The target is a DsrE/DsrF/TusD sulfur relay family protein from Teredinibacter turnerae.

Target sequence: MRFLVSINAAPESATAQTSLEFTERLLQANHTITLLFFYADGVRNADSGSAISARWAALISQYSLTALCCSNSAAEHALTSAGSLTAGFEIGGIAQLTTTAAVDAERCVTFGTRTGHAAL

Starting minibinder sequence: NIEEMKARIVEMLKEAFEELKEMVKDDPTAKKILEKGLKELEKENPSPDKLAQVLVEFVAYMNEAGRKITNDMIDVILLPFALIDALKRV

This is the structural model for those sequences.
């Protein structure tokens, strides 16, 4: 089955750990990940300083996954400088998210709580 | 039962499209795009593909108009796609 997995949970959260384990289990069960999408605090999972980023990088490399960090979120977390993103993560926009969700993905799963973004 | 599940999915889709509309209430063009989704949801058998295309059109418009898509909007956009996938199965 083709899955789109989106993550807004910070790397120190139990939810972020669960998202990695879920993704790993899907791949081990011969499912396809059409897109990993990180936004809000979730982009910090791609920070080269975070311990979880090495685990994501291993999955991305092993299974040739596409992993995108929301460009606005990455900028807000200062993750646009050279070397800030762990190898395998890319900067991407919501247009890629919505197109993949509409055309490729059979299931869309989101890990994390709805964000109360500062515009509240 | 299946008919109750379908009705619940359609109601949740209506709520999501209305929430997006409220977030862009100062943009008449964005509202008109989202109203296409609400009109489709009033049909006896709403098309999952048409609903997905409304969301693609909405995001394309927001980008072309230079409108910021906030994290709250991303949260609300993701829910309709999960519901559209569920609607295909009932």
């Amino acid at each position: 089955m083709r899955f789109l997995v989106s993550i807004n949970a910070a790397p120190e959260s139990a939810t972020a750990q669960t998202s990695l384990e879920f993704t790993e289990r899907l791949l081990q069960a011969n499912h396809t990940i059409t897109l990993l999408f990180f936004y809000a605090d979730g982009v910090r999972n791609a920070d080269s300083g975070s311990a979880i980023s090495a685990r994501w990088a291993a999955l991305i490399s092993q299974y040739s996954l596409t992993a995108l960090c929301c460009s606005n979120s990455a900028a807000e977390h200062a993750l646009t400088s050279a070397g800030s993103l762990t190898a395998g993560f890319e900067i991407g926009g919501i247009a890629q998210l919505t197109t993949t969700a509409a055309v490729d993905a059979e299931r869309c799963v989101t890990f994390g709580t709805r964000t109360g973004h500062a515009a509240l | 039962n299946i008919e109750e599940m379908k009705a619940r999915i359609v109601e949740m889709l209506k709520e999501a499209f209305e929430e997006l509309k409220e977030m862009v209430k100062d943009d008449p063009t964005a509202k008109k795009i989202l109203e296409k989704g609400l009109k489709e949801l009033e049909k006896e058998n709403p098309s999952p593909d048409k609903l997905a295309q409304v969301l693609v059109e909405f995001v394309a418009y927001m980008n072309e108009a230079g409108r910021k898509i906030t994290n709250d909007m991303i949260d609300v956009i993701l829910l309709p796609f999960a519901l559209i996938d569920a609607l295909k199965r009932v």

All structures and binding effects described here were computed, and only experiments could confirm them.

The first design changed the binder by Val56→Ala/Asp72→Leu. Val56, in helix 3, had grazed the target's Thr98 and Ala102, while Asp72, in helix 4, had no steady partner. The result was probably a much worse binder, and it could not be placed on the target with confidence. Lost packing or a newly exposed hydrophobic side chain might have been responsible, but the two changes could not be separated. The starting sequence remained the running best.

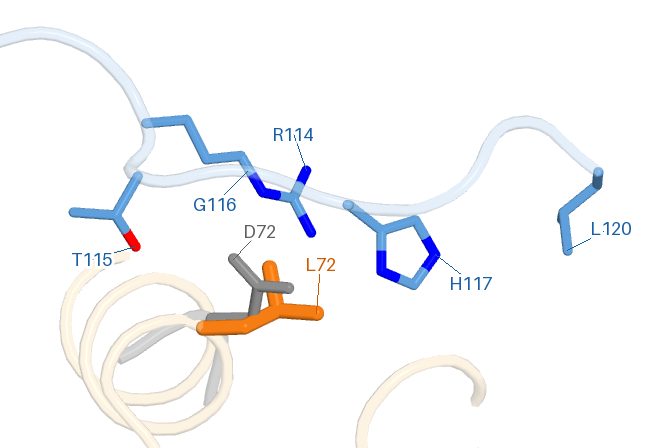
Asp72→Leu near the target's Arg114, Thr115 and His117, with the old side chain in gray, the new one in orange and target residues in blue. Dashes in these pictures mark polar contacts in a single prediction; the discussion ignores those that don't recur across predictions.

Asp85→His altered a helix 4 residue that had rested against the target's Glu106 and hydrogen-bonded to the backbone of Cys108. The change made predicted binding stronger. His85 formed hydrogen bonds to the target's backbone at Ala101, Ala105 and Cys108, and lay against Ala105, Glu106 and Arg107. Its ring, which can both donate and accept hydrogen bonds, probably suited this exposed backbone, and removing a negative charge beside Glu106 may also have helped. This design became the running best.

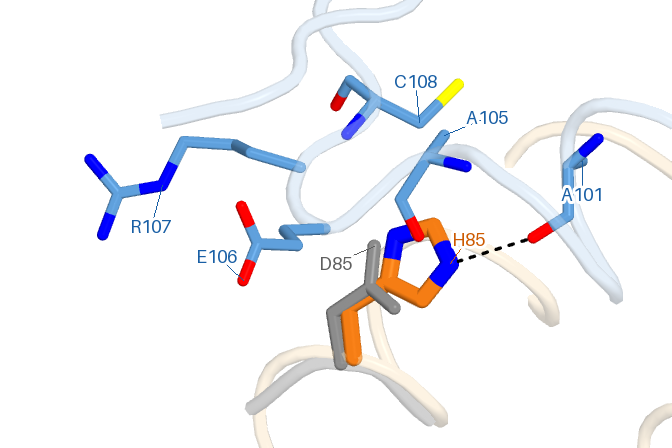
Asp85→His beside the target's Ala101, Ala105, Glu106, Arg107 and Cys108.

Asp72→Lys reversed the charge of a residue that, in the new running best, formed a salt bridge with the target's Arg114. In this variant, the modelled interaction was about as strong as before. Lys72 only brushed Arg114, suggesting that the bridge contributed little, as is common for ion pairs exposed to water. The change was not kept.

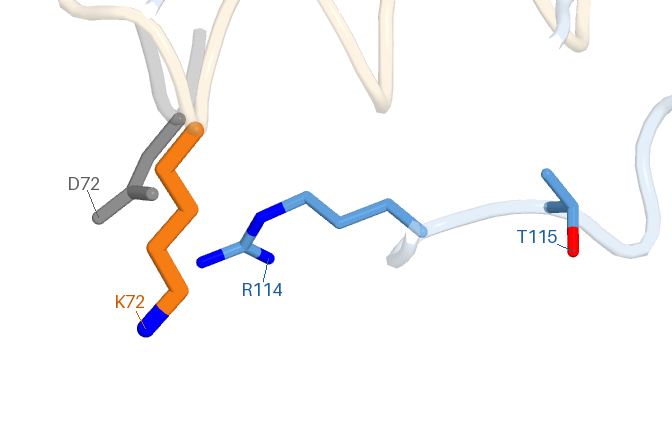
Asp72→Lys near the target's Arg114 and Thr115.

Leu78→Glu/Phe81→Leu changed the middle of helix 4. Leu78 had nestled against the target's Ser6, Tyr39 and Leu97, and Phe81 had covered Thr98, Ala101 and Ala102. The binder bearing both changes was predicted to stick far less well than the running best and was discarded. No reliable bound arrangement emerged. Putting a charge into a largely nonpolar site while shrinking its aromatic neighbor plausibly disrupted the core of the interface.

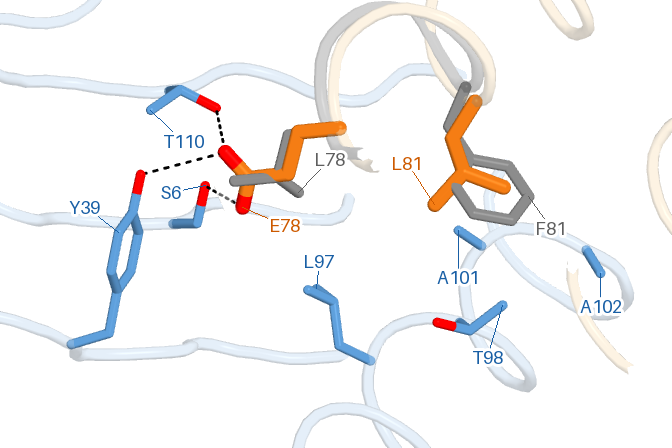
Leu78→Glu/Phe81→Leu facing the target's Ser6, Tyr39, Leu97, Thr98, Ala101 and Ala102.

In the Val59→Thr/Asn71→Asp design, both replacements resembled the originals in shape. Val59, in helix 3, had touched the target's Ile94, Ala95 and Thr98. Asn71, in helix 4, had touched Ala40 and Arg114 and hydrogen-bonded to Ser73. Bearing these substitutions, the binder was expected to hold the target with essentially unchanged strength. Thr59 gave up Ala95 but gained a hydrogen bond to Thr98, and Asp71 kept the Ser73 bond despite lying near the like-charged Glu76. Similar shapes apparently preserved the fit, and the running best stood.

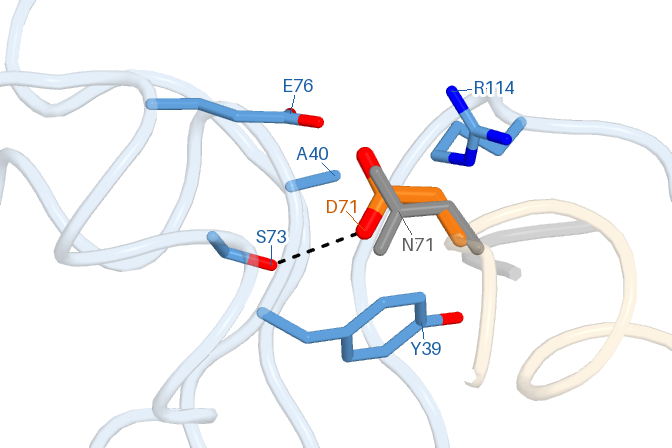
Asn71→Asp near the target's Ala40, Ser73, Glu76 and Arg114.

Phe81→Asn removed the ring that lay across the target's Thr98, Ala101 and Ala102. The prediction classed this change as strongly affinity-reducing, and it was rejected. Asn81 reached only Ala101, and the binder's His85 lost its packing against the target's Arg107. Small target side chains offer a shallow surface that a broad ring can cover, which a short polar amide probably could not do.

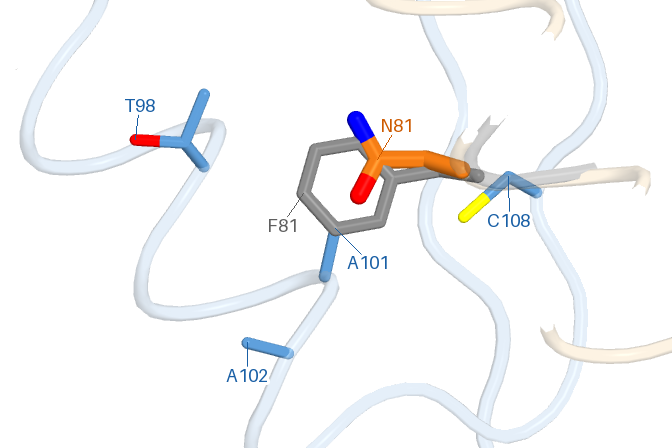
Phe81→Asn opposite the target's Thr98, Ala101 and Ala102.

Ile74→Glu replaced a helix 4 residue packed against the target's Tyr39 and Ile94. This was probably a much poorer binder, and it was dropped. Glu74 still touched both residues and also reached the target's Cys70. The likely cost was chemical: a carboxylate lost access to water in nonpolar surroundings, with no positive partner to compensate.

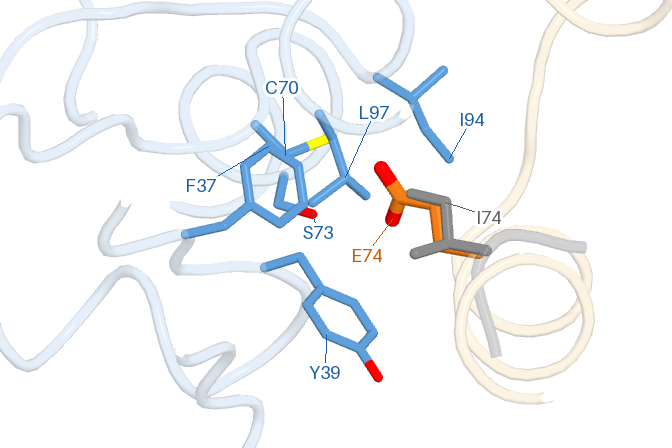
Ile74→Glu among the target's Phe37, Tyr39, Cys70 and Ile94.

Glu19→Gln/Leu78→Ala combined a change in helix 1, where Glu19 had no lasting target contact in the running best, with shortening of the leucine that met the target's Ser6, Tyr39 and Leu97. Together they made computed binding far weaker and were not retained. Gln19 remained unengaged, Ala78 barely reached the target's Ser6 and Thr110, and the binder's His85 and Arg89 lost hydrogen bonds to the target's backbone. A cavity at position 78 was the likelier cause, although that change was not tested alone.

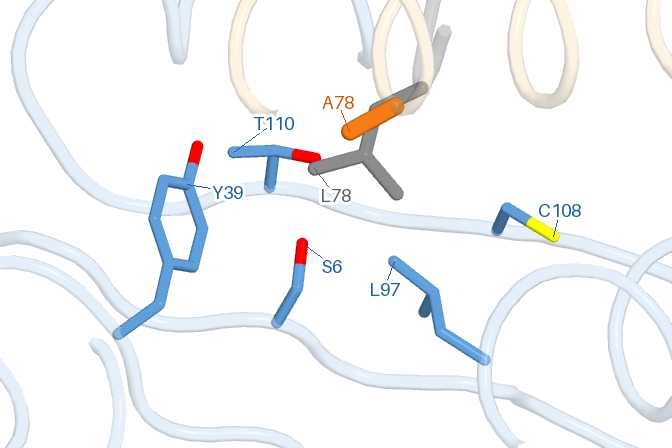
Leu78→Ala near the target's Ser6, Tyr39, Leu97 and Thr110.

His85→Met exchanged the ring that hydrogen-bonded to the target's backbone at Ala101, Ala105 and Cys108 for a flexible, nonpolar chain. In this variant, the predicted association was much weaker than in the running best, so histidine stayed. Met85 packed against all those residues, as well as Glu106 and Arg107, but formed no hydrogen bonds. Filling the space was evidently insufficient where backbone groups needed a polar partner.

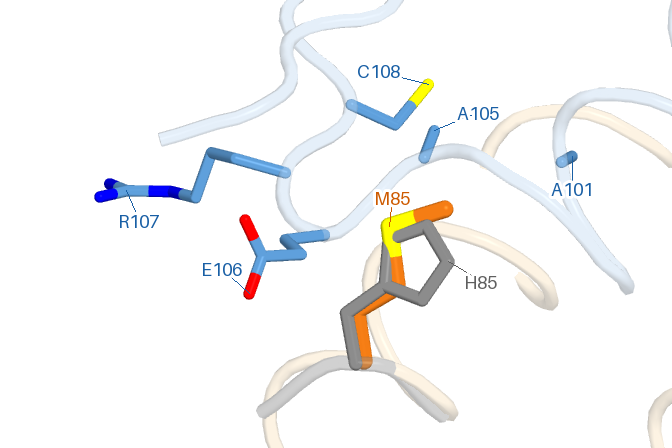
His85→Met beside the target's Ala101, Ala105, Glu106, Arg107 and Cys108.

Asn63→Ile changed a helix 3 residue that had only skimmed the target's Ala95. The binder bearing it was expected to stick about as well as the running best. Ile63 settled against Ala95, but the binder's Val59 lost that same partner and Ile74 lost the target's Ile94. Packing seemed to have been redistributed with no net gain, and the change was set aside.

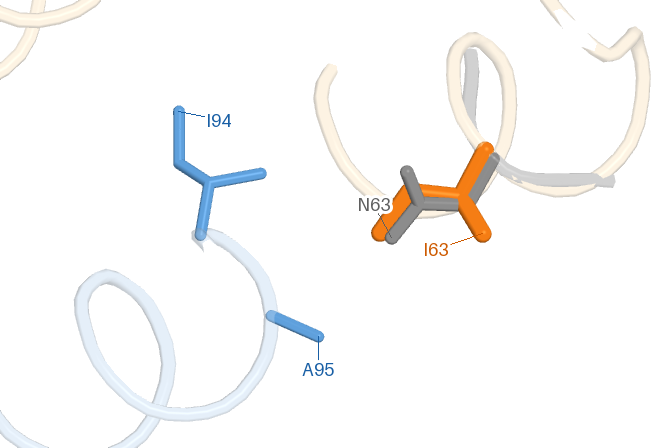
Asn63→Ile near the target's Ile94 and Ala95.

Ala16→His/Gly37→Ala changed helices 1 and 2, at positions with no steady target contact. Bearing these substitutions, the binder was predicted to bind more strongly. Neither new residue engaged the target, so contacts did not explain the gain. Alanine favors a helix more than glycine does and may have steadied the fold, but neither change could be credited separately. Both joined His85 in the new running best.

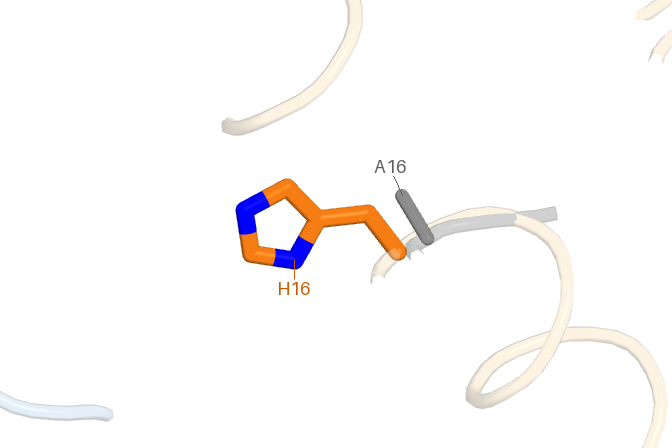
Ala16→His, with no target residue close enough to be drawn.

Leu78→Met/Phe81→Ala replaced the leucine then resting on the target's Tyr39 and Leu97 and the ring over Thr98, Ala101 and Ala102. The pair was classed as sharply lowering predicted affinity and was abandoned. The complex could not be modelled with confidence. Loss of the ring was a plausible cause, given the Phe81→Asn result, leaving open whether methionine alone would have been tolerated.

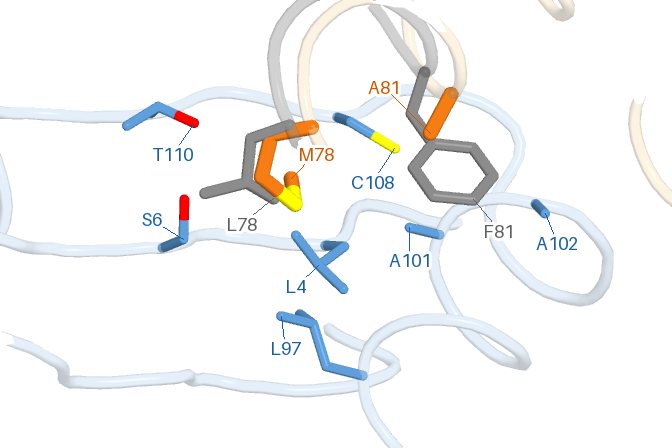
Leu78→Met/Phe81→Ala facing the target's Ser6, Leu97, Ala101 and Ala102.

Ile69→Val trimmed a residue in the loop before helix 4 that leaned on the target's Ile94. This was probably a neutral change, and it was not adopted. Val69 kept the contact, so the smaller branched side chain appeared sufficient. The target's Arg114 traded its salt bridges with the binder's Asp72 and Asp75 for one with Glu19, suggesting that its partners were interchangeable.

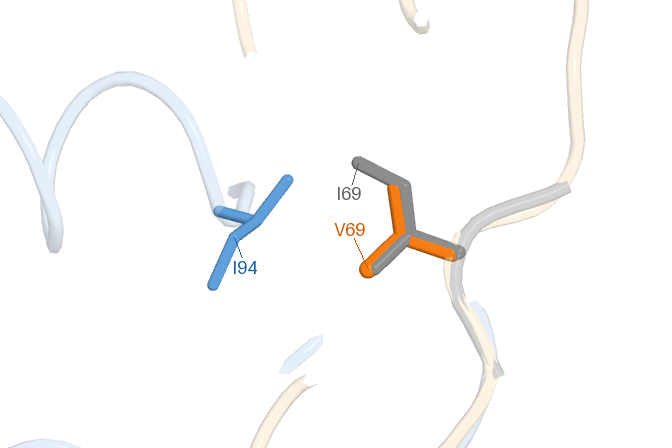
Ile69→Val beside the target's Ile94.

Asn71→Asp/Asp72→Lys altered both the residue hydrogen-bonded to the target's Ser73 and the one paired with Arg114. The changes made no appreciable difference to modelled binding and were not carried forward. Asp71 preserved the Ser73 bond and contact with the target's Ala40, while Lys72 merely grazed Thr115. Again the salt bridge looked dispensable.

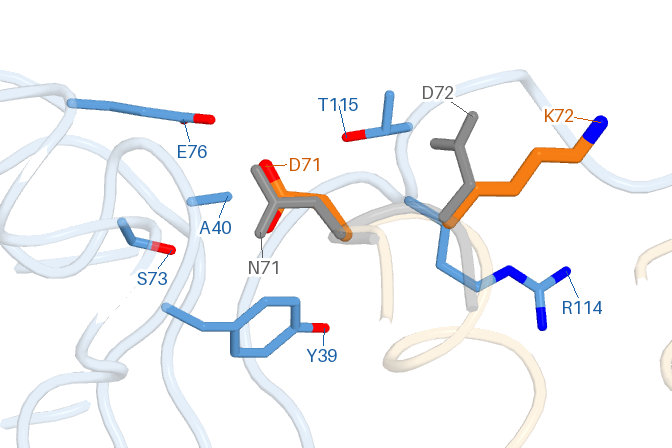
Asn71→Asp/Asp72→Lys near the target's Ala40, Ser73, Glu76, Arg114 and Thr115.

Asn71→Gln/Asp72→Asn revisited the same partners of the target's Ser73 and Arg114. In this variant, the computed interaction was far weaker than in the running best, which was retained. Gln71 still touched the target's Ala40 but hydrogen-bonded to Glu76 instead of Ser73, and Asn72 hydrogen-bonded to Arg114. Since position 72 had tolerated even charge reversal, the extra length of glutamine was the more likely problem.

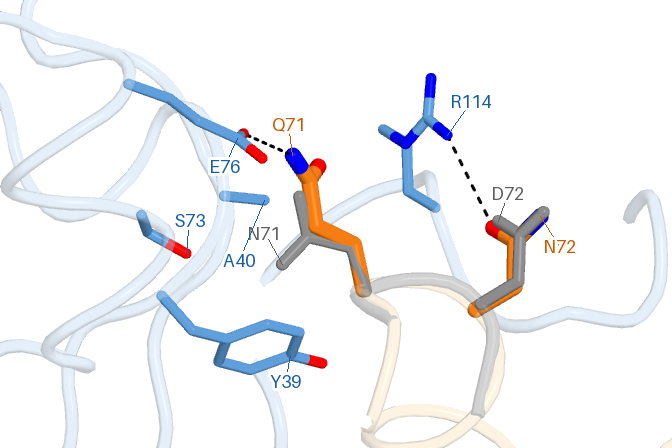
Asn71→Gln/Asp72→Asn near the target's Ala40, Ser73, Glu76 and Arg114.

Asn71→Leu replaced the amide that met the target's Ala40 and Ser73 with a hydrocarbon of similar size. The binder bearing it was predicted to stick much less well, and it was rejected. Leu71 kept the Ala40 contact but could not hydrogen-bond to Ser73, and the binder's Asp72 and Asp75 both lost the target's Arg114. This single change supported the inference that the Ser73 bond helped position this end of helix 4.

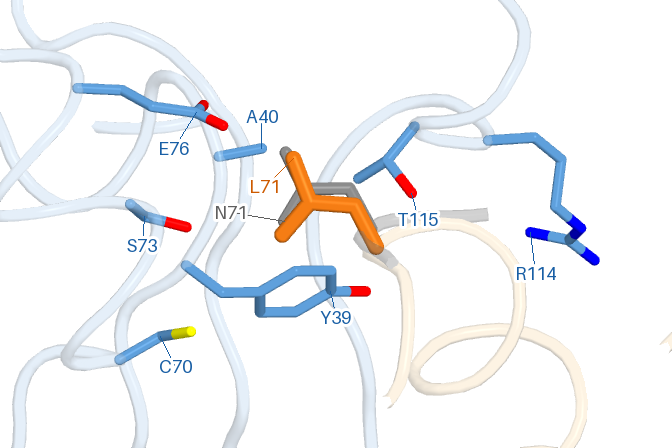
Asn71→Leu near the target's Ala40, Ser73, Glu76 and Arg114.

Asn71→Tyr/Leu79→Glu changed that same partner of the target's Ser73, along with a helix 4 leucine that had no regular target contact. Bearing these substitutions, the binder was expected to bind less strongly and was not kept. Tyr71 packed against the target's Ala40 and Ser73 but directed its hydrogen bond to Glu76. Glu79 and Glu19 took over the target's Arg114 from Asp72 and Asp75, while Ile74 lost the target's Ile94. The new contacts may have only partly offset the missing Ser73 bond.

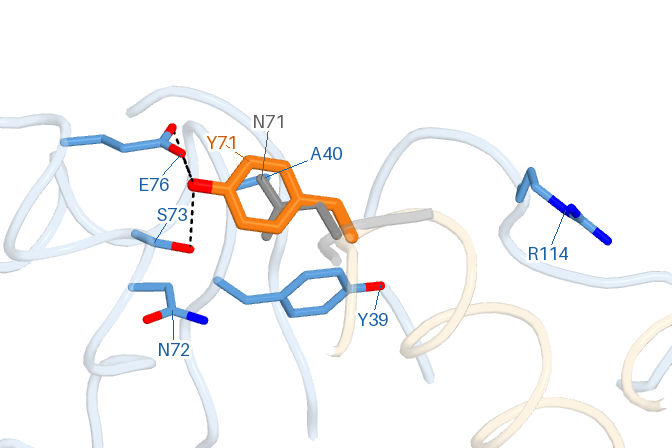
Asn71→Tyr near the target's Ala40, Ser73 and Glu76.

Asp72→Lys/Ala86→Glu removed a salt-bridge partner of the target's Arg114 and added a charge at a previously unengaged position in helix 4. The prediction classed the pair as roughly affinity-neutral, leaving the running best in place. Lys72 had no steady contact, Glu86 paired with the target's Arg107, and Arg114 switched from Asp75 to the binder's Glu19. Rearranging peripheral charges again seemed to achieve little.

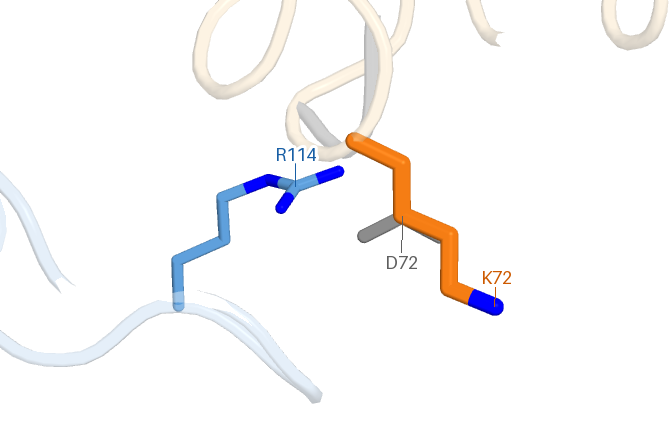
Asp72→Lys near the target's Arg114.

Ile74→Tyr enlarged the side chain lodged against the target's Tyr39 and Ile94. The result was probably a far worse binder, and it was discarded. The binder shifted on the target: Tyr74 lay against Thr110 and Arg114, and its neighbor Met73 moved onto Phe37, Tyr39 and Ile94. The binder's Ala52 and Val59 also lost contacts, suggesting that the ring was too bulky for the original site.

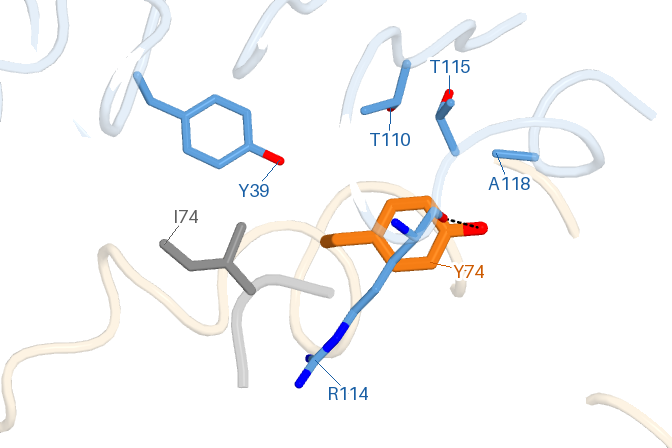
Ile74→Tyr near the target's Tyr39, Thr110 and Arg114, with the old binder laid onto the new pose.

The best design overall carried Ala16→His/Gly37→Ala/Asp85→His. It had a confidently modelled interface and was predicted to bind far better than the starting sequence.

Final minibinder sequence: NIEEMKARIVEMLKEHFEELKEMVKDDPTAKKILEKALKELEKENPSPDKLAQVLVEFVAYMNEAGRKITNDMIDVILLPFALIHALKRV

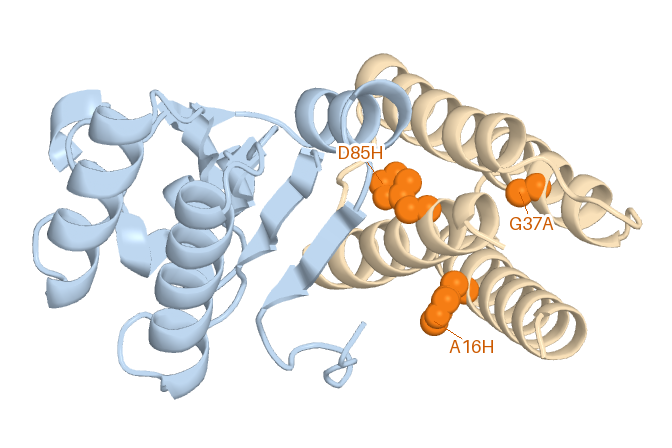
The final complex, with the target in pale blue, the binder in pale orange and side chains that differ from the start as orange spheres.

For this target, the predictions favored a nonpolar face on helix 4 with a hydrogen-bonding residue toward each end. The binder's Ile74 and Leu78 supplied medium-sized aliphatic side chains for the target's Tyr39, Ile94 and Leu97, and Phe81 supplied a broad ring for Thr98, Ala101 and Ala102. Position 71 favored a short polar residue, asparagine or aspartate, able to bond to the target's Ser73. Position 85 favored histidine, which bonded to the target's backbone around Ala101 to Cys108. The binder's Ala52, Val59 and Ile69 added flanking packing, with conservative changes tolerated at 59 and 69, and His16 with Ala37 helped as a pair from outside the interface.

The predictions argued against charge or extra bulk at 74, smaller or charged residues in the patch formed by 78 and 81, longer or nonpolar residues at 71, and loss of hydrogen bonding at 85. Rearranging salt bridges to the target's Arg107 and Arg114 brought no predicted gain.